The target is an antirestriction protein from Burkholderia, possibly just one domain of it.

Target sequence: MIAANSAEQRDINARLVGTAQRSRFLVDLFGTRLSIAGEARVFGCARRLSTDYTGGYWNFYRLPNGSGYLAPEVPPASGKFDVCIAANSYEGSVSADAFGIIVTSYVLNGLVFDLAQRRLDCDVLADKYHALVNYAKQHDERIEILRAID

Starting nanobody, numbered sequentially along the chain: QVQLQESGGGLVQAGGSLRLSCAASGRTSLIFLMGWFRQAPGKEREFVAAIKWDSGRTYDADSVKGRFAISRDNAKNTVYLQMNSLKPEDTAVYYCAARAGLFGYSVAERYNYWGQGTQVTVSS

The predicted pose of the binder on its target:
Amino acid sequence: MIAANSAEQRDINARLVGTAQRSRFLVDLFGTRLSIAGEARVFGCARRLSTDYTGGYWNFYRLPNGSGYLAPEVPPASGKFDVCIAANSYEGSVSADAFGIIVTSYVLNGLVFDLAQRRLDCDVLADKYHALVNYAKQHDERIEILRAID
Amino acid sequence: QVQLQESGGGLVQAGGSLRLSCAASGRTSLIFLMGWFRQAPGKEREFVAAIKWDSGRTYDADSVKGRFAISRDNAKNTVYLQMNSLKPEDTAVYYCAARAGLFGYSVAERYNYWGQGTQVTVSS
């Protein structure tokens, strides 16, 4: 038996953030100044990207690479979110987890753009975006996620 | 924090070709979209072409479609504008621009970083 195959498949998994650590997670992901605005933009983006989104509880996930994302706890009754993005003509159906990664990626990039327009430091947020996308490249739904954020 | 340097401009006869280059340096992880704009004297800056940094998807203005082609070399942090079948109307200062956002490729006001420009002159 060859253990080398197991070692190459030890990709770093997302870890659910406990209730007591949720505020710290938002600061770590979006920064101190943008933690409240970042969370609000996640919910707004979710509404824009899918009419299946009707609110509800979101789980927060840390990635070992230092990034993270938020995702709805409960999917729609159909089991998936139908996502429609006019800007790149994307249409697809994704799990709650993939939906959260897509939404979080959009919010991070939007904050990077806003800070860059104001000539403010956005390097940490850009790093969070790229690290989240690197995680997404290994996700079971990577094709849909990468098409949605293209 | 992103610096852009254009090169390859010059004087060319109508019908000729020219290749512009734009080298990016600094914090290139902030580049999500790169584009070319041009401005003739007394006219507003207009969109020419853009390319998505990661996917390589391209966009062209109707006025240059079929004649100009944008491409990229991510290893060199460089984009190119191949300009063929040049016309006197293509005479302008050409500007390279980079955007820290995923979308909005044709609106100059949504680009965060700009080069100094390179003159292209097309004579009869």
């Amino acid at each position: 038996m060859i253990a080398a195959n197991s070692a190459e498949q030890r990709d770093i998994n997302a870890r659910l953030v406990g209730t007591a650590q949720r505020s710290r997670f938002l600061v770590d992901l979006f920064g101190t100044r943008l933690s409240i605005a970042g969370e609000a933009r996640v919910f707004g983006c979710a509404r824009r990207l899918s009419t299946d989104y009707t609110g509800g509880y979101w789980n927060f996930y840390r990635l070992p690479n230092g990034s993270g994302y938020l995702a709805p706890e409960v999917p729609p009754a159909s089991g998936k979110f139908d996502v429609c993005i006019a800007a790149n003509s994307y249409e697809g159906s994704v799990s709650a987890d993939a939906f959260g990664i897509i939404v979080t990626s959009y919010v991070l990039n939007g904050l990077v753009f806003d800070l860059a327009q104001r000539r403010l430091d956005c390097d940490v947020l850009a790093d969070k975006y790229h690290a989240l996308v690197n995680y997404a490249k290994q996700h079971d739904e990577r094709i849909e996620i990468l098409r949605a954020i293209d | 924090q992103v610096q852009l340097q254009e090169s390859g401009g010059g004087l060319v006869q109508a019908g000729g070709s020219l290749r512009l280059s734009c080298a990016a340096s600094g914090r290139t992880s902030l580049i999500f979209l790169m584009g070319w704009f041009r401005q003739a004297p007394g006219k507003e800056r207009e969109f020419v072409a853009a390319i998505k940094w990661d996917s390589g998807r391209t966009y062209d203005a109707d006025s240059v479609k079929g004649r100009f082609a944008i491409s990229r070399d991510n290893a060199k942090n460089t984009v190119y504008l191949q300009m063929n079948s040049l016309k006197p109307e293509d005479t302008a200062v050409y500007y390279c621009a980079a955007r820290a956002g995923l979308f909005g490729y044709s609106v100059a006001e949504r680009y965060n970083y700009w080069g100094q420009g390179t003159q292209v002159t097309v004579s009869s």

All structures and binding effects here are computed rather than measured, so they may be mistaken.

## Design 1: R110N

Q: With the starting nanobody as the reference, what does R110N in its CDR3 do?

A: The modelled interaction gets weaker, and the reference stays. R110 lies against the target's F113, whereas the shorter asparagine hardly reaches it. That exposed ring probably needs a side chain large enough to cover it.

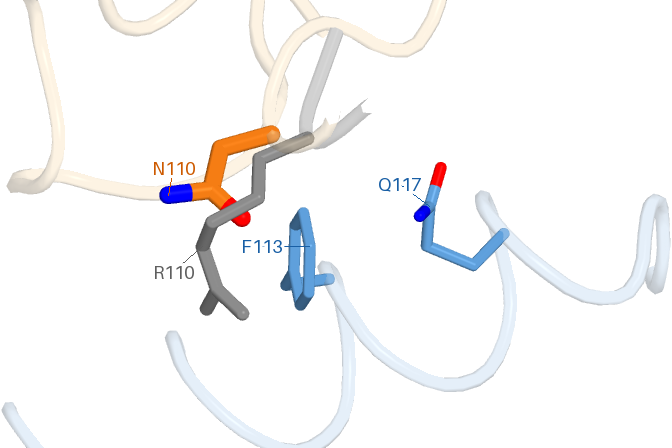
R110N beside the target's F113 and Q117, with the old side chain in gray, the new one in orange and target residues in blue. These views use one predicted model apiece and draw its polar contacts as dashes; the discussion ignores those that don't recur across predictions.

## Design 2: L102S

Q: How does the small, polar serine of L102S fare in CDR3?

A: It is strongly disfavored by the calculation and is dropped. L102 rests against the target's N109 and hydrogen-bonds to it through the backbone. With serine, no reliable binding pose emerges. Any residue could in principle make that backbone bond, but serine may be too small to hold the loop in place.

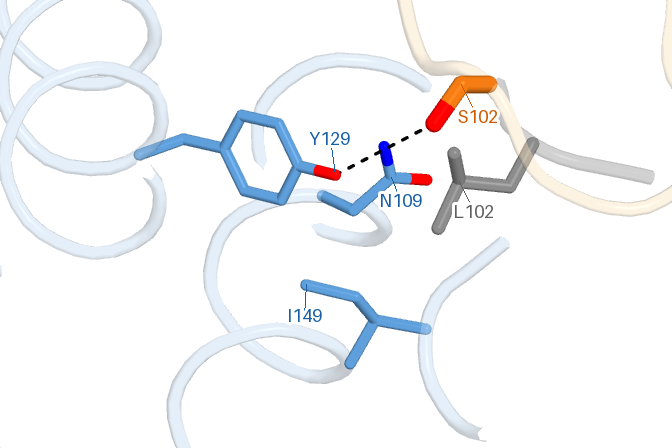
L102S with the target's N109, Y129 and I149.

## Design 3: L102V

Q: What happens with L102V, which keeps this position hydrophobic?

A: The predicted effect is strongly negative, so leucine remains. The contacts with the target's N109 give way to an uncertain pose. Valine is shorter than leucine and branches closer to the backbone, which suggests that shape matters more here than hydrophobicity alone.

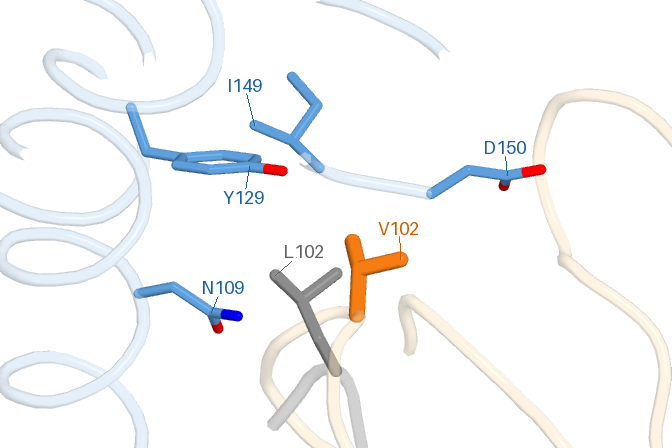
L102V among the target's N109, Y129, I149 and D150.

## Design 4: F103Y

Q: F103Y adds a hydroxyl to a CDR3 ring. What is the result?

A: The modelled interaction becomes much weaker, and the mutation is discarded. F103 nestles among the target's A87, N88, Y106 and D150, while tyrosine keeps only the contact with A87. The site may lack room or a hydrogen-bond partner for the hydroxyl, displacing the ring.

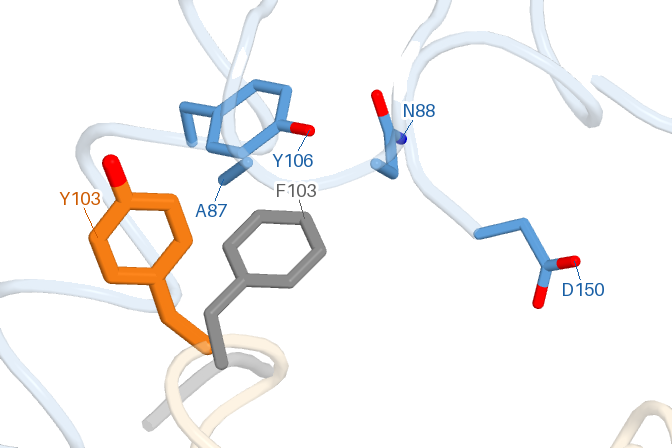
F103Y with the target's A87, N88, Y106 and D150.

## Design 5: N112M

Q: What follows when N112M replaces a CDR3 amide with a nonpolar side chain?

A: The calculation heavily disfavors it, leaving the reference unchanged. The binder's N112 touches the target's F113 and A116 and hydrogen-bonds to Q117. Methionine lies against A116 and Q117 but loses that bond.

Elsewhere, the binder's L30 gains contact with the target's D123, and F32 with V112 and A126, while the binder's F103 leaves A87, N88 and D150. Losing a polar anchor may let the whole nanobody shift.

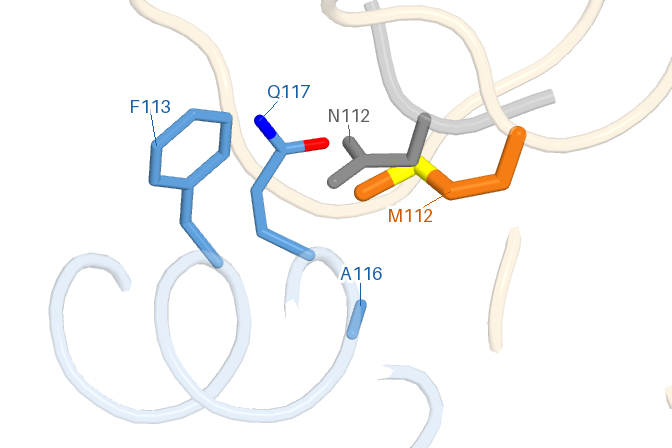
N112M near the target's F113, A116 and Q117.

## Design 6: G101R/F103W

Q: How does CDR3 respond to two larger residues, G101R/F103W?

A: The predicted effect is sharply negative, and neither is kept. G101 only grazes the target's N109 and F113, while F103 fills the site by A87, N88, Y106 and D150. The mutant has no dependable pose. Either larger residue could crowd the interface, and their effects cannot be separated.

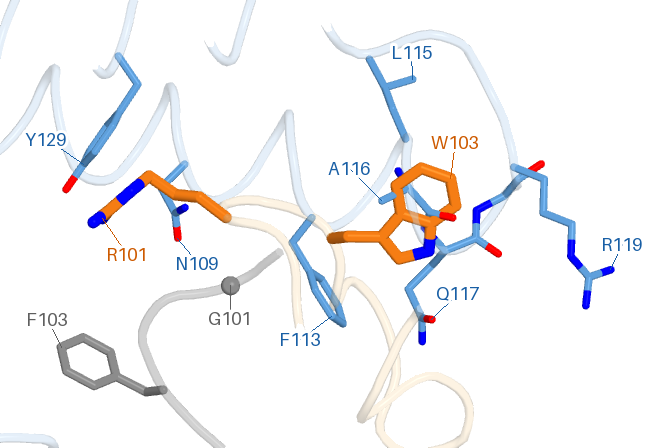
G101R/F103W laid onto the reference pose, with target residues including N109, F113 and Y129.

## Design 7: A100V/N112G

Q: A100V/N112G enlarges one CDR3 side chain and removes another. How does it compare with the reference?

A: The modelled interaction is far weaker, so both are set aside. In the reference, the backbone of A100 bonds to the target's N109, and the binder's N112 bonds to Q117. The mutant cannot be placed with confidence. Glycine has no amide side chain to offer Q117, and valine may crowd the loop, but either could be responsible.

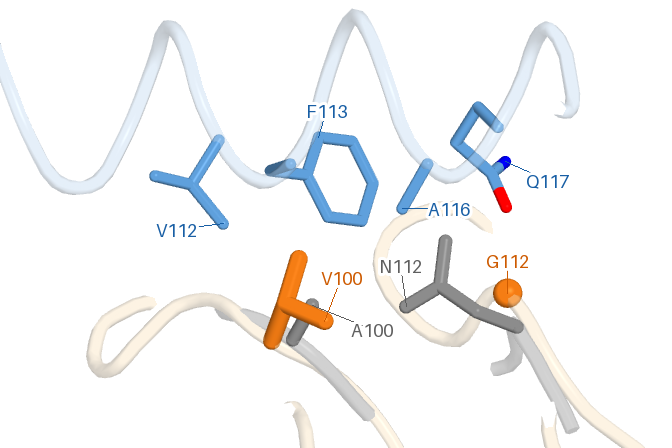
A100V/N112G with the target's V112, F113, A116 and Q117.

## Design 8: Y111R

Q: What does exchanging a CDR3 aromatic for a positive charge, Y111R, bring?

A: It is strongly disfavored by the calculation and goes no further. Y111 merely brushes the target's Q117, yet arginine leaves the pose uncertain. Target contacts do not explain this; the tyrosine may support the shape of CDR3 itself.

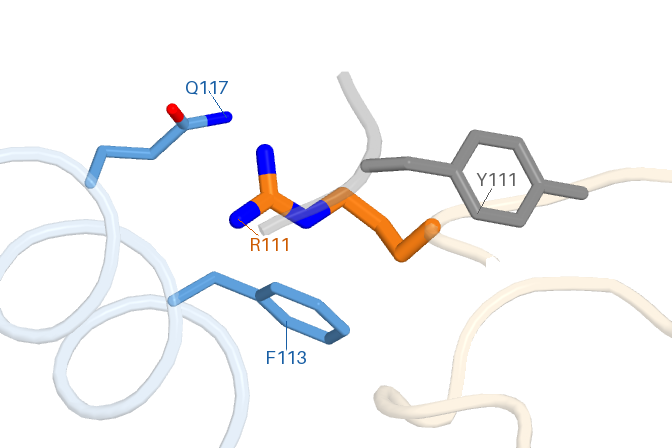
Y111R near the target's F113 and Q117.

## Design 9: G101Y

Q: What is the effect of placing a ring in CDR3 with G101Y alone?

A: The predicted effect is large and negative, so glycine stays. G101 makes only faint contact with the target's N109 and F113, and tyrosine yields no trustworthy pose. Glycine may leave necessary clearance beside the target's helix, or allow a backbone bend that other residues resist.

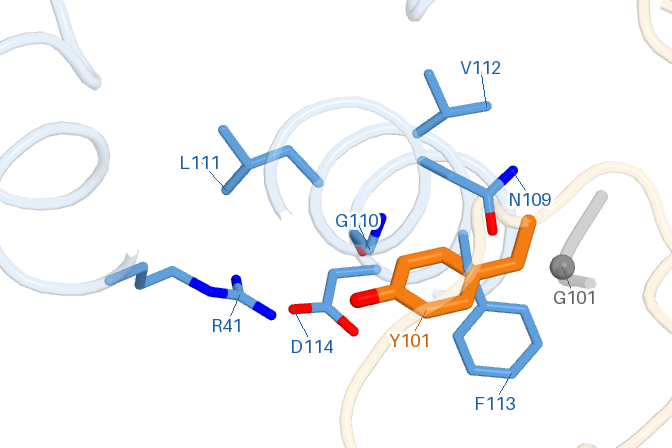
G101Y laid onto the reference pose, with the target's R41 and the stretch from N109 to D114.

## Design 10: F32Y

Q: How does adding a hydroxyl in CDR1, through F32Y, turn out?

A: The modelled interaction weakens greatly, and phenylalanine is retained. F32 sits against the target's N109, Y129 and H130, but the tyrosine version finds no convincing pose. Burying a hydroxyl without a suitable partner is costly, which could explain the loss.

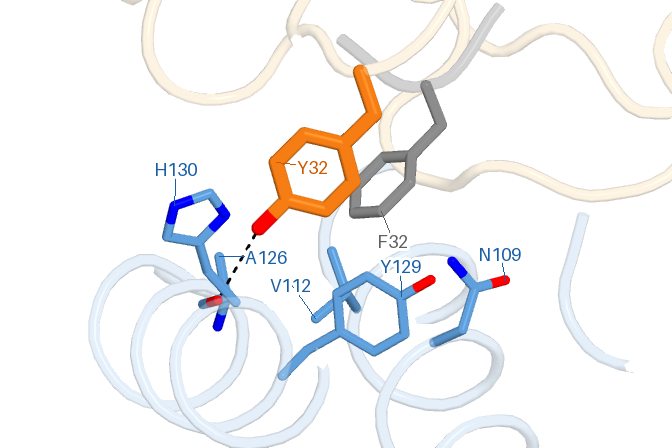
F32Y among the target's N109, V112, A126, Y129 and H130.

## Design 11: N112Q

Q: N112Q lengthens a CDR3 amide by one carbon. What does the calculation say?

A: It is favored, and this design becomes the reference. Glutamine keeps the hydrogen bond to the target's Q117 and the contact with A116, while trading packing on F113 for packing on Q117. The binder's F32 also gains the target's V112, and F103 loses N88. Glutamine is about as long as methionine, so the contrast points to the amide, perhaps now better positioned.

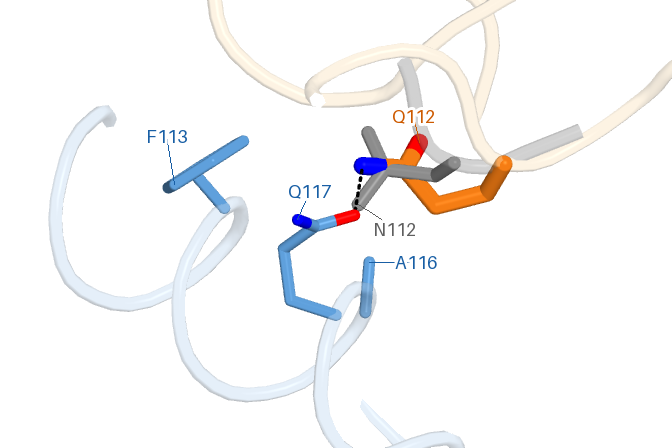
N112Q with the target's F113, A116 and Q117.

## Design 12: S55N/L102Y

Q: What comes of adding S55N/L102Y, in CDR2 and CDR3, to this reference?

A: The predicted effect is strongly negative, and the pair is dropped. N55 preserves serine's hydrogen bond to the target's D150. Y102 keeps the backbone bond to the target's N109 but packs against Y129 instead. The binder's K52 also stops packing on D150, and F103 loses A87. The bulky ring may displace these neighbors, though S55N could contribute.

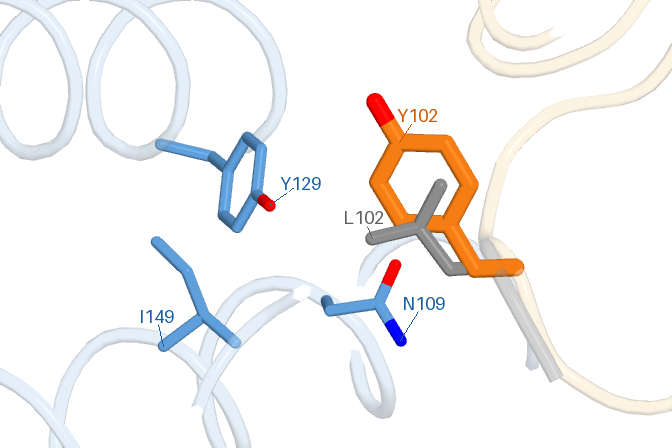
L102Y with the target's N109, Y129 and I149.

## Design 13: Q112I

Q: How does the branched, nonpolar residue of Q112I fare in CDR3?

A: The calculation disfavors it by a wide margin, so Q112 stays. Glutamine contacts the target's A116 and hydrogen-bonds to Q117, while isoleucine gives no reliable pose. Like methionine and glycine, it cannot make that side-chain bond, supporting the inference that an amide matters here.

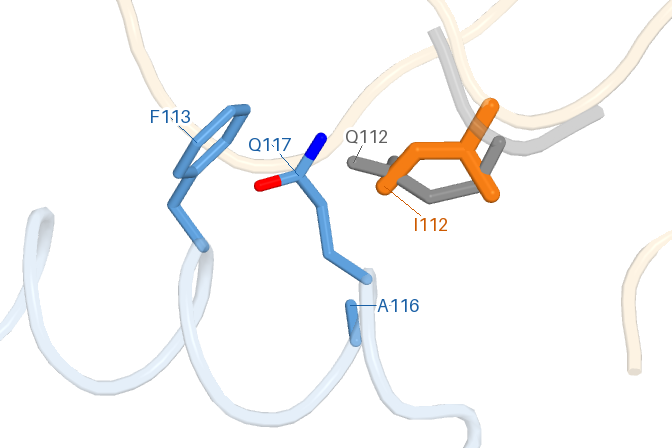
Q112I beside the target's F113, A116 and Q117.

## Design 14: L33I

Q: L33I swaps a CDR1 leucine for its isomer. What happens?

A: The modelled interaction gets stronger, and L33I joins N112Q in the reference. Neither leucine nor isoleucine touches the target consistently, so contacts do not account for the gain. Isoleucine might help position the binder's neighboring F32.

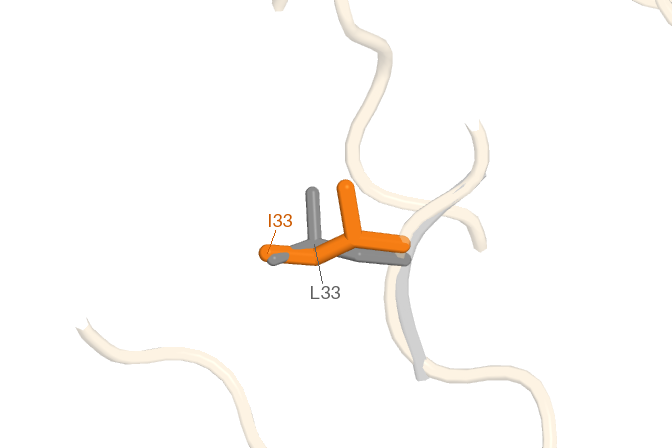
L33I, with no target residue close enough to be drawn.

## Design 15: R27F/G101N

Q: What do the CDR1 and CDR3 mutations R27F/G101N do together?

A: They are heavily disfavored by the calculation, and neither is carried forward. R27 packs against the target's D123 and forms a salt bridge with it, while G101 skims N109 and F113. The mutant's pose is uncertain. Phenylalanine cannot pair with an acid, and asparagine may disrupt the glycine site, so the cause could be either or both.

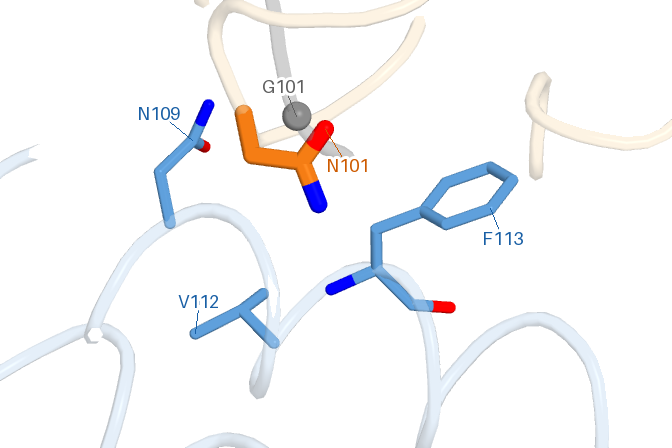
G101N near the target's N109, V112 and F113.

## Design 16: D54I/L102N

Q: D54I/L102N makes CDR2 more hydrophobic and CDR3 more polar. What is the outcome?

A: The predicted effect is positive, and both enter the reference. Position 54 exchanges a salt bridge with the target's K137 for nonpolar contact with V133. N102 retains the backbone bond to the target's N109 and adds a hydrogen bond to the backbone of I149.

Asparagine resembles leucine in size and branching, unlike serine, valine or tyrosine, so it may fit the same space while adding a polar link. Neither mutation was tested alone, so neither can take the credit.

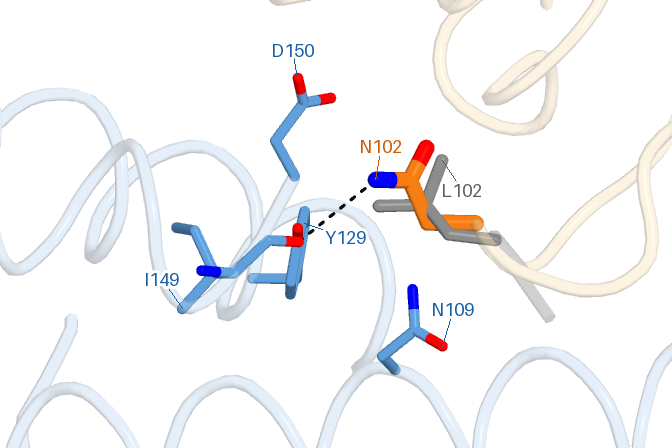
L102N with the target's N109, Y129, I149 and D150.

## Design 17: R110F

Q: What does an aromatic ring do in place of the CDR3 arginine, as R110F?

A: The modelled interaction is about the same, and the reference keeps R110. Both side chains lie against the target's F113. Together with R110N, this suggests that covering the ring matters more than carrying a charge.

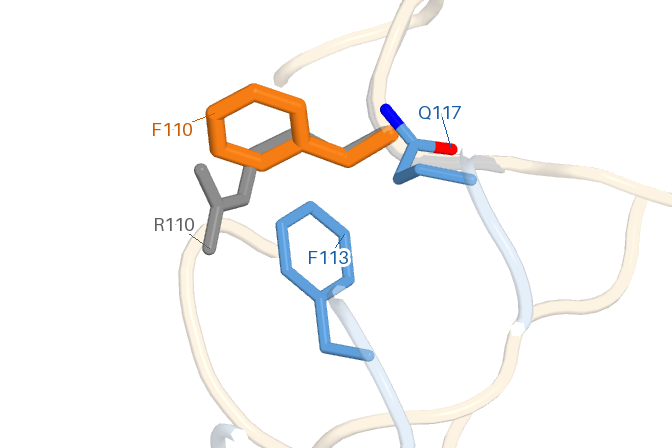
R110F beside the target's F113 and Q117.

## What the target wants

The best design overall is design 16, carrying L33I/D54I/L102N/N112Q. Its predicted interaction is far stronger than that of the starting nanobody, and its interface is modelled with confidence.

Final sequence: QVQLQESGGGLVQAGGSLRLSCAASGRTSLIFIMGWFRQAPGKEREFVAAIKWISGRTYDADSVKGRFAISRDNAKNTVYLQMNSLKPEDTAVYYCAARAGNFGYSVAERYQYWGQGTQVTVSS

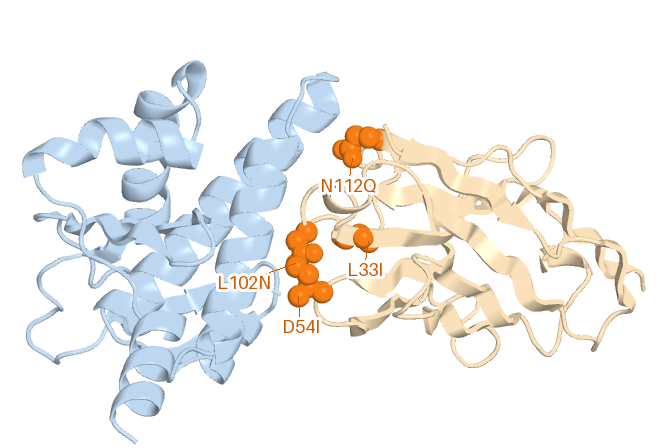
The final complex, with the target in pale blue, the binder in pale orange and the side chains changed by L33I/D54I/L102N/N112Q as orange spheres.

The predictions favor phenylalanine at two binder positions: F32 against the target's V112, Y129 and H130, and F103 against A87, Y106 and D150. Along the target's helix bearing F113, they favor a large side chain at binder position 110, either arginine or phenylalanine, and an amide at 112, preferably glutamine, to bond with Q117. Position 102 appears to need a leucine-like shape. Asparagine there reaches the target's I149 backbone and is favored in combination with I54, which rests on the target's V133.

Further contacts persist, though their individual value is untested. The binder's R27 pairs with the target's D123, L30 touches C122, K52 and S55 bond to D150, and R99 lies on F113. The backbones of the binder's S29 and E109 bond to the target's H130 and Q117, respectively.

The predictions also favor keeping the binder's I33, G101 and Y111, despite their minimal target contact. They argue against tyrosine at 32 or 103, a bulky replacement for G101, serine or valine at 102, a short side chain at 110 and a nonpolar one at 112.